The target is a DsrE family protein.

Target sequence: MRLGIIISQTNPETNWNAFRLANFAIKEGDEVKIFLIGEGVEYEASNSEKFNIQEQVAEFLKSDKAEIMACGTCLKLRKQEETNTCPMSTMKDLYTLIRECDKILTF

Starting nanobody, numbered sequentially along its chain: EVQLVESGGGLVQPGRSLTLSCAASGSISDSDLMGWYRQAPGKQRELVAAIYGDVLLYADSVKGRFTISRDNAKNSIYLQMNSLRPEDTALYYCARVIPFRANGRYWGQGTQVTVSS

A model of the two together, with the target as the first chain:
């Protein structure tokens, strides 16, 4: 199936488990798309030895069935850069993910 | 704009060593996954080794024999292949995965490694 995962927060254990589920689904033969929005674009900041998110992300990204997308405006705001308007394609990409995936989970 | 150029392939005898290089056309980042994949005739492309930040990944079949490394100053990654076996014969591809981009996976043209007596 096509699984969509939306991550909107920075809780280390929650994000670690979200990527663990994503990696399990890829092993089962699913396509998995992760969309980062809001505070979720900062997910790497909560990486730790106890909740090694970086390791799970590496395992995820090695697969050609895996994709990570992020809201461009949310990224720019958090890097304290001046932003043009968020490209409509960022919200279009999230909308397309919702329309095209068989299941959507939010974390 | 993203270009990856592999080099260092060749014909070698079993038990020997070979170093593959991959040069990227632009600056590479610790936030990119960089890796080596291989495809033997009649088989699907498979991961050999990858590097992402501090994380190193290896296929079980190459653990202890192959080492991936990255040099950001040279925009390059390397694969040191020791104790080569005939089963390592394949076309080896460099890959770059840039997160946060749709279709952010990029491949080189490949370099052939042939291990035979």
């Amino acid at each position: 199936m096509r699984l969509g995962i939306i991550i909107s927060q920075t809780n280390p254990e929650t994000n670690w488990n979200a990527f663990r589920l994503a990696n399990f689904a890829i092993k089962e033969g699913d396509e998995v798309k992760i969309f980062l929005i809001g505070e979720g674009v900062e997910y790497e900041a909560s990486n730790s030895e106890k909740f090694n998110i970086q390791e799970q992300v590496a395992e995820f990204l090695k697969s050609d069935k895996a994709e990570i997308m992020a809201c461009g405006t949310c990224l720019k705001l958090r890097k304290q850069e001046e932003t043009n308007t968020c490209p409509m394609s960022t919200m279009k990409d999230l909308y397309t993910l919702i329309r095209e995936c068989d299941k959507i989970l939010t974390f | 704009e993203v270009q990856l150029v592999e080099s260092g392939g060749g014909l070698v005898q079993p038990g020997r060593s070979l170093t593959l290089s991959c040069a990227a056309s632009g600056s590479i980042s610790d936030s990119d996954l960089m890796g080596w994949y291989r495809q033997a005739p009649g088989k699907q492309r498979e991961l050999v080794a990858a590097i992402y930040g501090d994380v190193l990944l290896y296929a079980d079949s190459v653990k202890g024999r192959f080492t991936i490394s990255r040099d950001n100053a040279k925009n390059s990654i390397y694969l040191q292949m020791n104790s080569l076996r005939p089963e390592d014969t394949a076309l080896y591809y460099c890959a770059r995965v840039i997160p946060f981009r749709a279709n952010g996976r990029y491949w080189g043209q490949g370099t052939q490694v042939t291990v035979s007596s």

All structures and changes in binding described here are computational predictions, not measurements.

## Step 1: D54T

The mutation D54T, in the binder's CDR2, is predicted to be neutral. The aspartate only grazes Q54 of the target, whereas threonine forms a hydrogen bond with it. The added bond brings no evident advantage, and the starting design remains the reference, the design on which each new variant is built and against which it is judged.

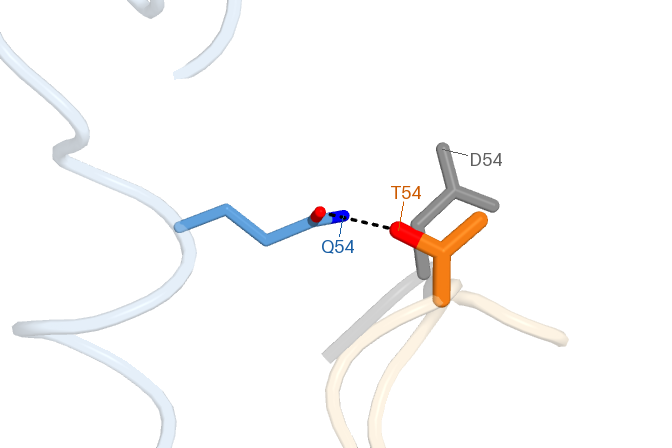
D54T beside target Q54, with the old side chain in gray, the new one in orange and the target in blue. Throughout, dashed lines are the polar contacts of just the one model drawn; the text goes by what most predictions agree on, which may be fewer bonds.

## Step 2: R105K

With R105K in CDR3, predicted affinity is lower. The arginine hydrogen-bonds to the target backbone at L61, S63 and A66 and rests against D64. The lysine variant cannot be placed reliably. Lysine keeps the positive charge, so the loss probably reflects arginine's broad guanidinium group, which can reach several backbone carbonyls at once.

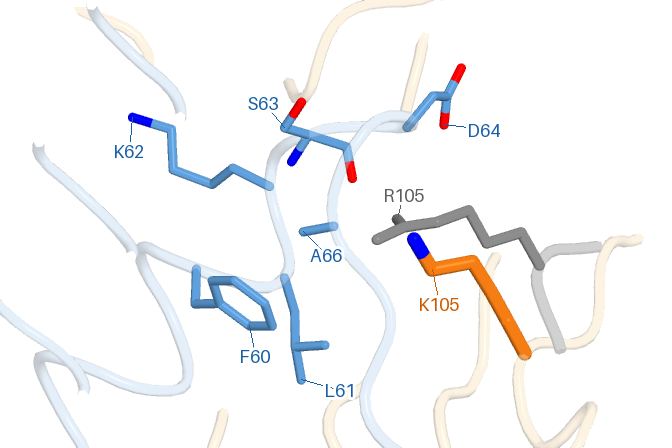
R105K with target residues F60 to D64 and A66.

## Step 3: R101E

Reversing a CDR3 charge with R101E is predicted to be deleterious. R101 makes only glancing contact with target E67 and I68, and the variant has no dependable model. Repulsion between the new glutamate and E67 is plausible, but such slight contacts do not establish the cause.

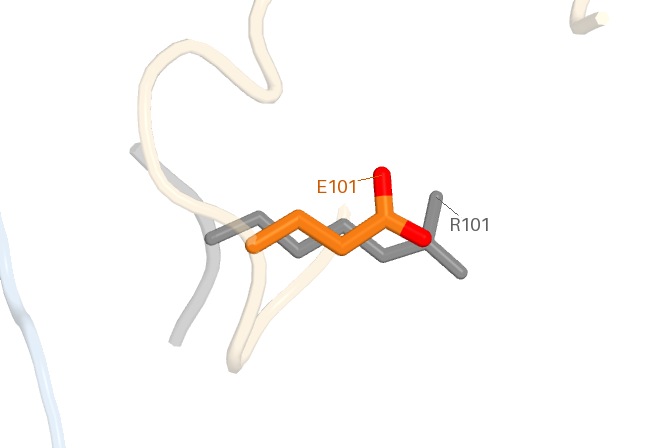
R101E, with the variant superimposed on the reference pose.

## Step 4: F100G

F100G, which removes an aromatic side chain from CDR3, is predicted to be beneficial. The phenylalanine lies against target L36, Y43, I68 and A70, and its backbone hydrogen-bonds to that of I68. Glycine gives up the packing but pairs with the backbones of both I68 and A70, in a target strand. Elsewhere, binder S31 gains a hydrogen bond to target E44, the backbone of binder D54 gains one to target Q54, and binder P99 settles against I68.

A likely reading is that the ring keeps the loop from lying well along the strand, so that even a well-packed side chain can carry a net cost. This variant becomes the reference.

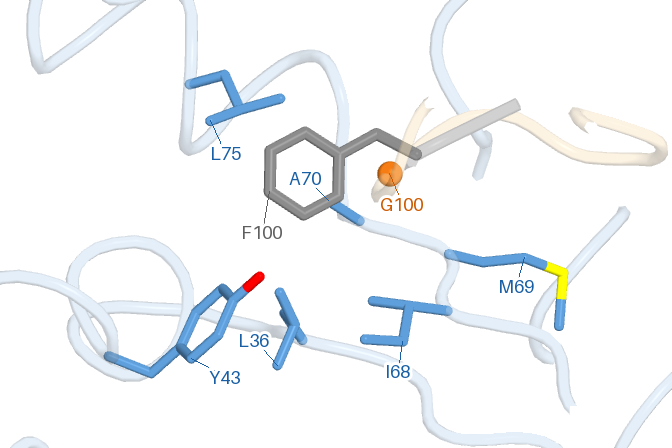
F100G among target L36, Y43, I68, M69, A70 and L75.

## Step 5: P99F

Predicted affinity is much lower when the neighboring CDR3 residue receives the mutation P99F. Proline contacts target I68, while the phenylalanine variant yields no trustworthy complex. Proline restricts the backbone and may hold the loop in shape beside the flexible G100, a job that a larger hydrophobic group cannot take over.

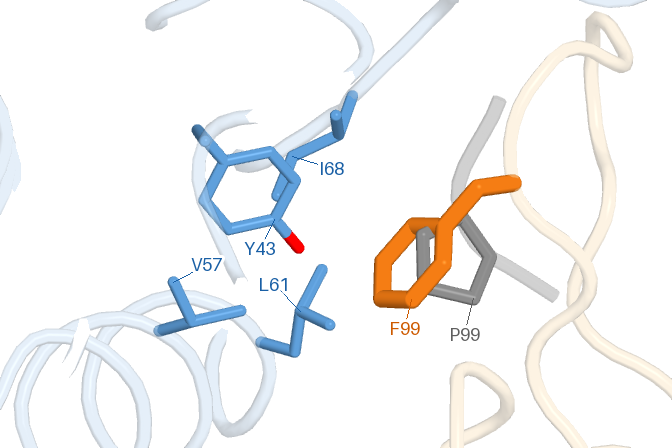
P99F with target Y43, V57, L61 and I68.

## Step 6: P99E

P99E is predicted to be strongly deleterious as well. Its binding geometry is uncertain, but it would put a charge where proline meets the nonpolar I68 of the target. The failure of both an aromatic and an acidic replacement suggests that proline's compact, constrained ring is what matters.

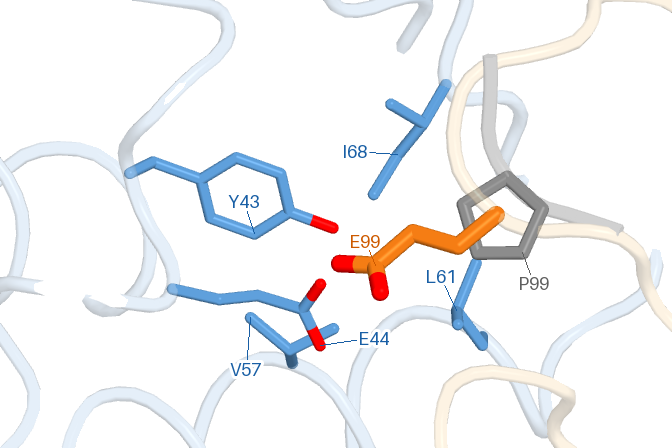
P99E overlaid on the reference pose, near target Y43, E44, V57, L61 and I68.

## Step 7: V55P

In CDR2, V55P gives a far lower predicted affinity. Valine sits against Q54, E55 and A58 on a target helix, and no convincing arrangement emerges for the variant. Proline lacks both valine's branched shape and a backbone NH, so it may disturb the packing and the CDR2 turn together.

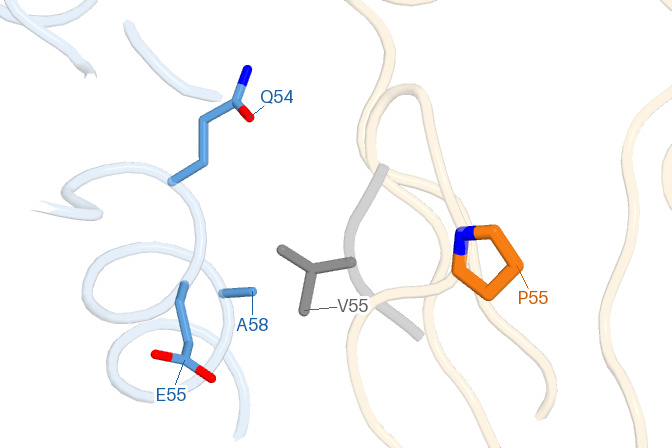
V55P facing target Q54, E55 and A58.

## Step 8: S31L and R101G

Combining S31L in CDR1 with R101G in CDR3 is predicted to be highly deleterious. In the reference, S31 hydrogen-bonds to target E44, while R101 pairs with the backbone of target I68 and touches C86 and P87. The variant's contacts cannot be assigned with confidence. Leucine has no hydroxyl to offer E44, and a second consecutive glycine could loosen CDR3, but the two effects cannot be separated.

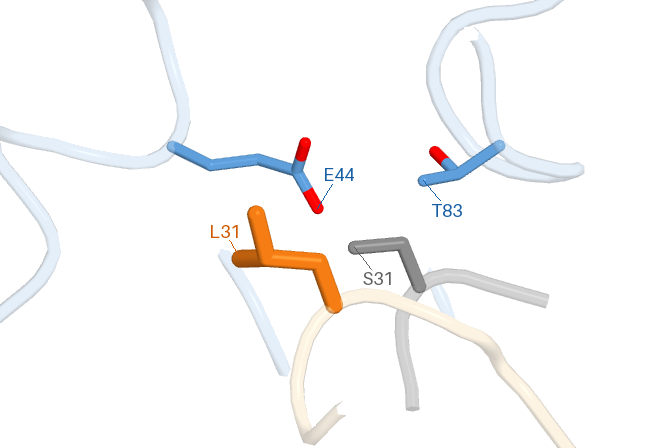
S31L with target E44 and T83.

## Step 9: Y52R

The CDR2 mutation Y52R leaves predicted affinity much lower. Tyrosine does two jobs, hydrogen-bonding to target E44 and covering the helix surface formed by Q54, V57, A58 and L61. Arginine could in principle pair with E44, yet no reliable complex is obtained. It is probably a poor substitute for the ring on this largely nonpolar patch.

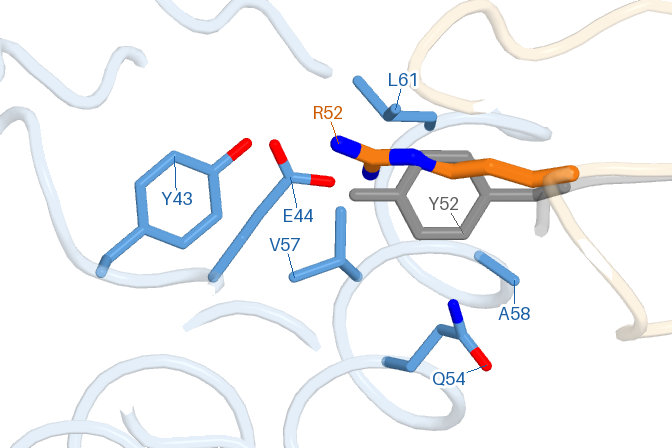
Y52R placed on the reference pose, with target Y43, E44, Q54, V57, A58 and L61.

## Step 10: S31K and R105W

Together, S31K in CDR1 and R105W in CDR3 are predicted to be strongly deleterious. They replace the serine that bonds to target E44 and the arginine that bonds to the target backbone at L61, S63 and A66. Where the new side chains lie is unresolved. Tryptophan cannot reproduce arginine's array of hydrogen-bond donors, although either mutation could be responsible.

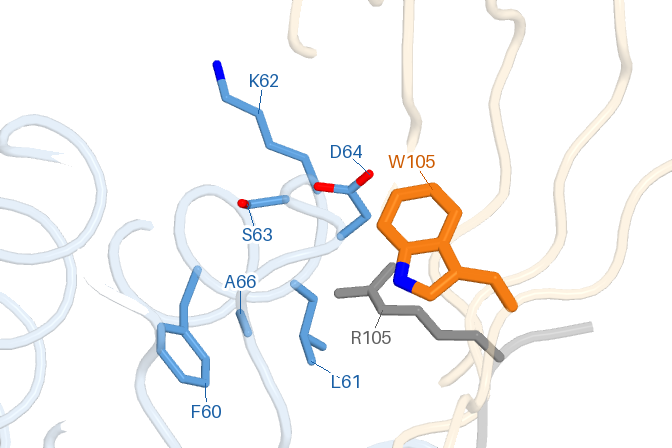
R105W beside target residues F60 to D64 and A66.

## Step 11: L33F and A102K

Predicted affinity is higher with L33F in CDR1 and A102K in CDR3. Phenylalanine meets the same target residues as leucine, A58, L61 and K62, with a larger side chain. At binder position 102, alanine's contact with target M69 gives way to a salt bridge between lysine and target D93.

Some interactions disappear: the bond from binder S31 to E44, the packing of binder Y52 against L61, and the bond from binder R105 to A66. Fuller coverage of the helix, the new charge pair or both may outweigh these losses. Both mutations pass into the reference.

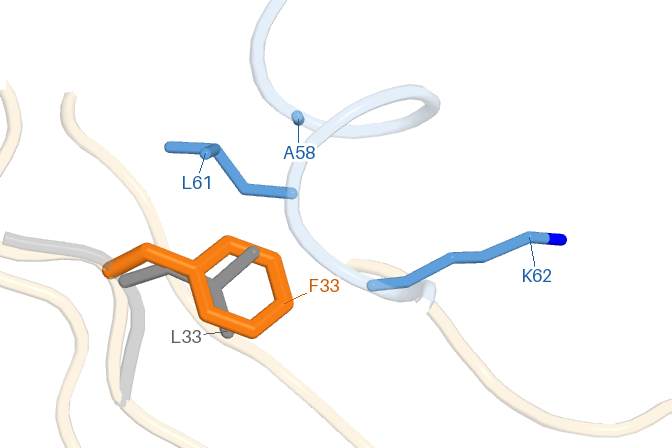
L33F against target A58, L61 and K62.

## Step 12: F33T

Changing the same CDR1 position with F33T makes predicted affinity far lower. The phenylalanine spans target A58, L61 and K62, whereas the threonine variant has no well-defined placement. Since leucine and phenylalanine both reach this patch, threonine is probably too short and polar to cover it. F33 stays.

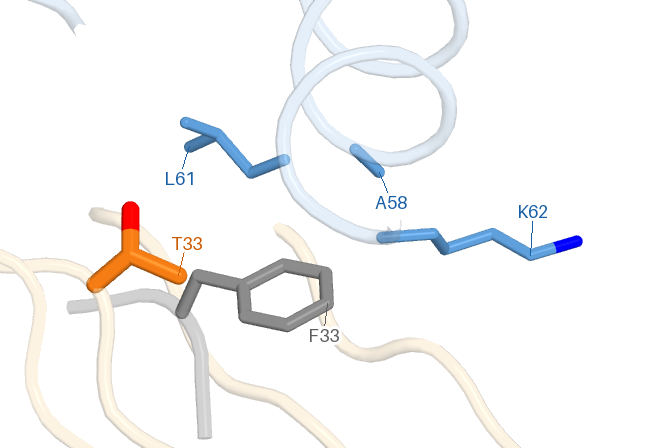
F33T with target A58, L61 and K62.

## Step 13: G104E and R105K

The adjacent CDR3 mutations G104E and R105K are predicted to be severely deleterious. Glutamate, like the glycine before it, only brushes target E67. Lysine forms a salt bridge with target D64 but lacks arginine's bonds to the backbone of L61 and S63, and binder V97 loses its contact with L61.

The result agrees with step 2 and suggests that a salt bridge need not make up for lost backbone bonds. An acid placed near E67 may add a penalty of its own.

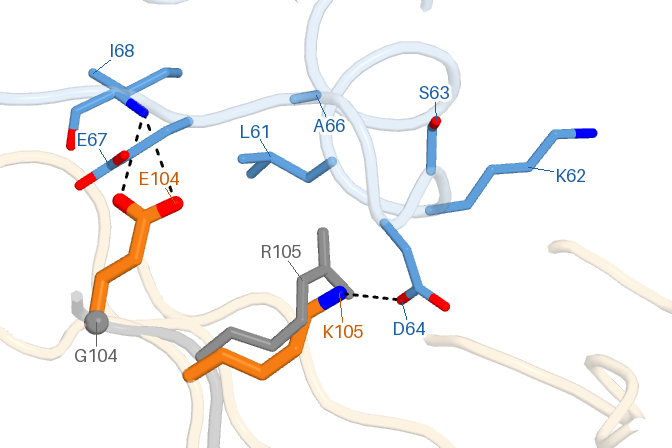
G104E and R105K with target residues L61 to D64 and A66 to I68.

## Step 14: G53R

G53R in CDR2 is predicted to be beneficial. Glycine scarcely reaches target Q54, but arginine lies along both Q54 and E44 and forms a salt bridge with the latter. Binder Y52 also gains packing against E44, while the backbone of binder D54 loses its bond to Q54. The gain probably comes from engaging polar surface that glycine leaves uncovered. The reference now includes R53.

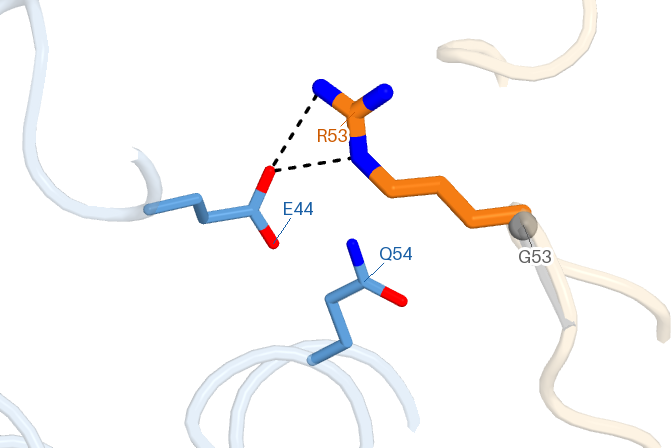
G53R beside target E44 and Q54.

## Step 15: Y52R

Repeated on this reference, Y52R again gives a much lower predicted affinity. Here tyrosine hydrogen-bonds to target E44 and contacts E44, Q54, V57 and A58, and the arginine variant once more lacks a credible model. The same result in two backgrounds strengthens the inference that this site favors an aromatic ring with a polar tip.

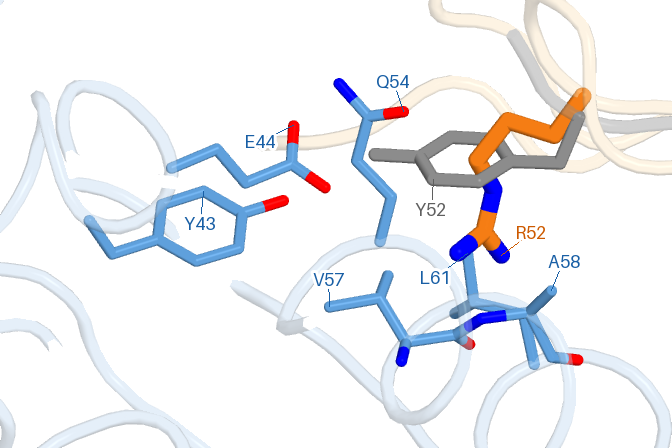
Y52R superimposed on the reference pose, among target Y43, E44, Q54, V57, A58 and L61.

## Step 16: R101A

Trimming a CDR3 side chain with R101A leaves predicted affinity essentially unchanged. Alanine keeps arginine's contact with target C86, and binder K102 gains a backbone hydrogen bond with target P87. The long, charged side chain thus appears dispensable here, which hints that the loss in step 3 has more to do with adding glutamate than with removing arginine. The reference retains R101.

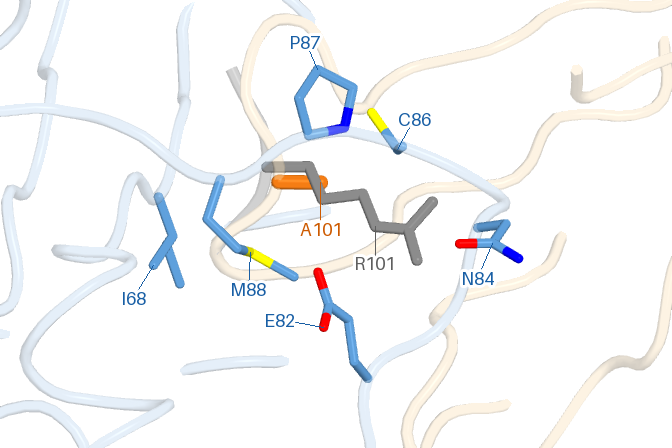
R101A with target I68, E82, N84, C86, P87 and M88.

## Step 17: R53Y

R53Y in CDR2 is predicted to be neutral. Tyrosine contacts target E44 and Q54 as arginine does, with a hydrogen bond to E44 in place of the salt bridge, while binder Y52 loses its packing against E44. Position 53 therefore seems to need reach and a hydrogen-bond donor more than a positive charge. The mutation is not carried forward.

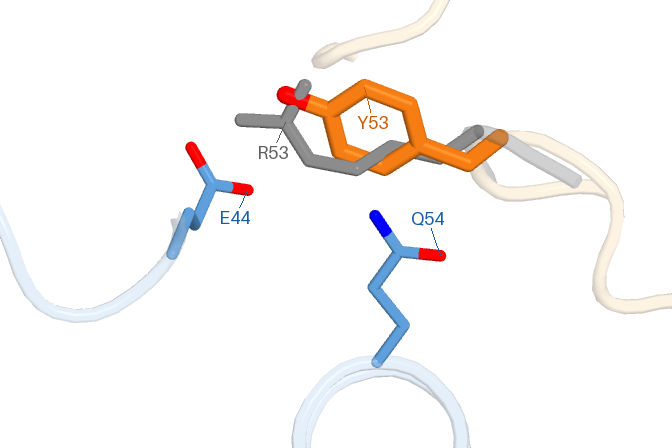
R53Y next to target E44 and Q54.

## Step 18: G100L

Predicted affinity is lower with G100L in CDR3. Leucine gains packing against target Y43 and A70 and keeps the backbone bond with I68, but the backbone bond with A70 is lost. This mirrors step 4: with either leucine or phenylalanine, hydrophobic contact seems to come at the expense of fuller pairing with the strand.

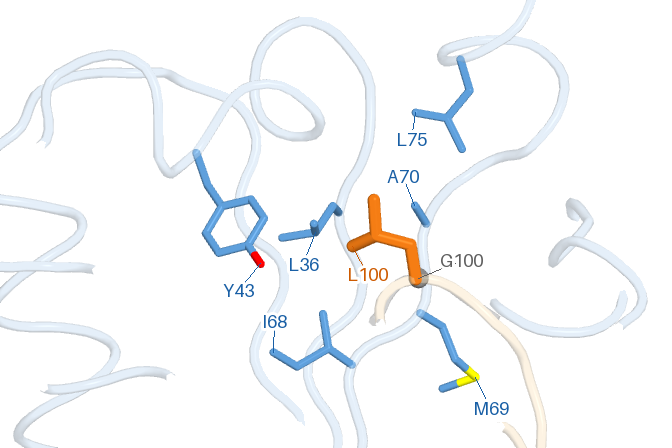
G100L among target L36, Y43, I68, M69, A70 and L75.

## Step 19: R105F

The CDR3 mutation R105F is predicted to be deleterious. Phenylalanine still rests against target D64, but its ring cannot donate hydrogen bonds to the backbone of L61 and S63. New contacts from binder Y52 to target L61 and from binder R101 to target M88 apparently do not compensate, and R105 is kept.

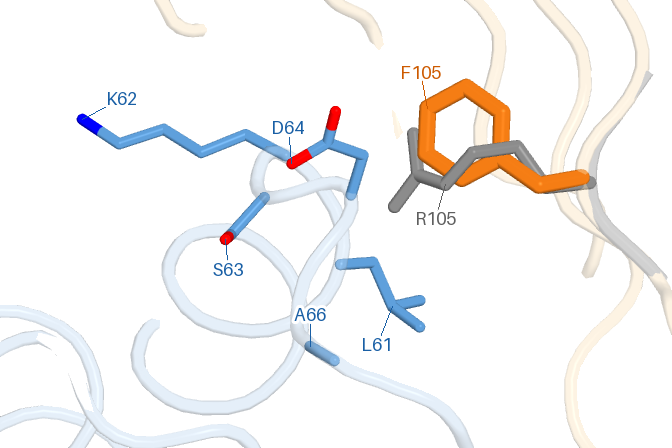
R105F with target residues L61 to D64 and A66.

## The resulting design

The best design in the series is the reference from step 14, which carries L33F, G53R, F100G and A102K. Its predicted affinity is far higher than that of the starting nanobody, although its interface is modelled with only moderate confidence.

Final sequence: EVQLVESGGGLVQPGRSLTLSCAASGSISDSDFMGWYRQAPGKQRELVAAIYRDVLLYADSVKGRFTISRDNAKNSIYLQMNSLRPEDTALYYCARVIPGRKNGRYWGQGTQVTVSS

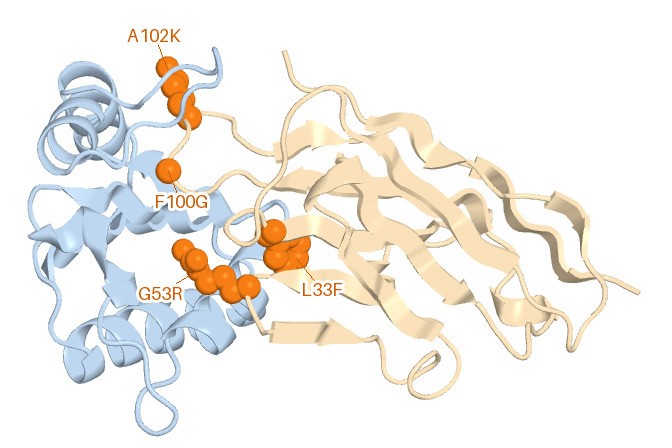
The final complex, with the target in pale blue, the binder in pale orange and the side chains that differ from the start as orange spheres.

## What the predictions favor

Along the target helix from Q54 to K62, the predictions favor substantial hydrophobic cover, supplied by binder F33, Y52, V55 and L57, with framework residues Y37 and L47 meeting K62. Target E44 is best served by the hydroxyl of Y52 and a long hydrogen-bond donor at binder position 53, either arginine or tyrosine.

At the target strand containing I68 and A70, backbone fit appears to matter more than bulk, and the preferred binder residues are P99 and G100. Position 101 accepts arginine or alanine. Lysine at 102 reaches target D93, though its contribution is not separated from that of F33. Position 105 favors arginine, which bonds to the target backbone at L61 and S63.

The changes to avoid in the binder, according to these predictions, are a small polar residue at 33, arginine at 52, proline at 55, loss of proline at 99, a bulky side chain at 100, glutamate at 101, and lysine or an aromatic ring at 105.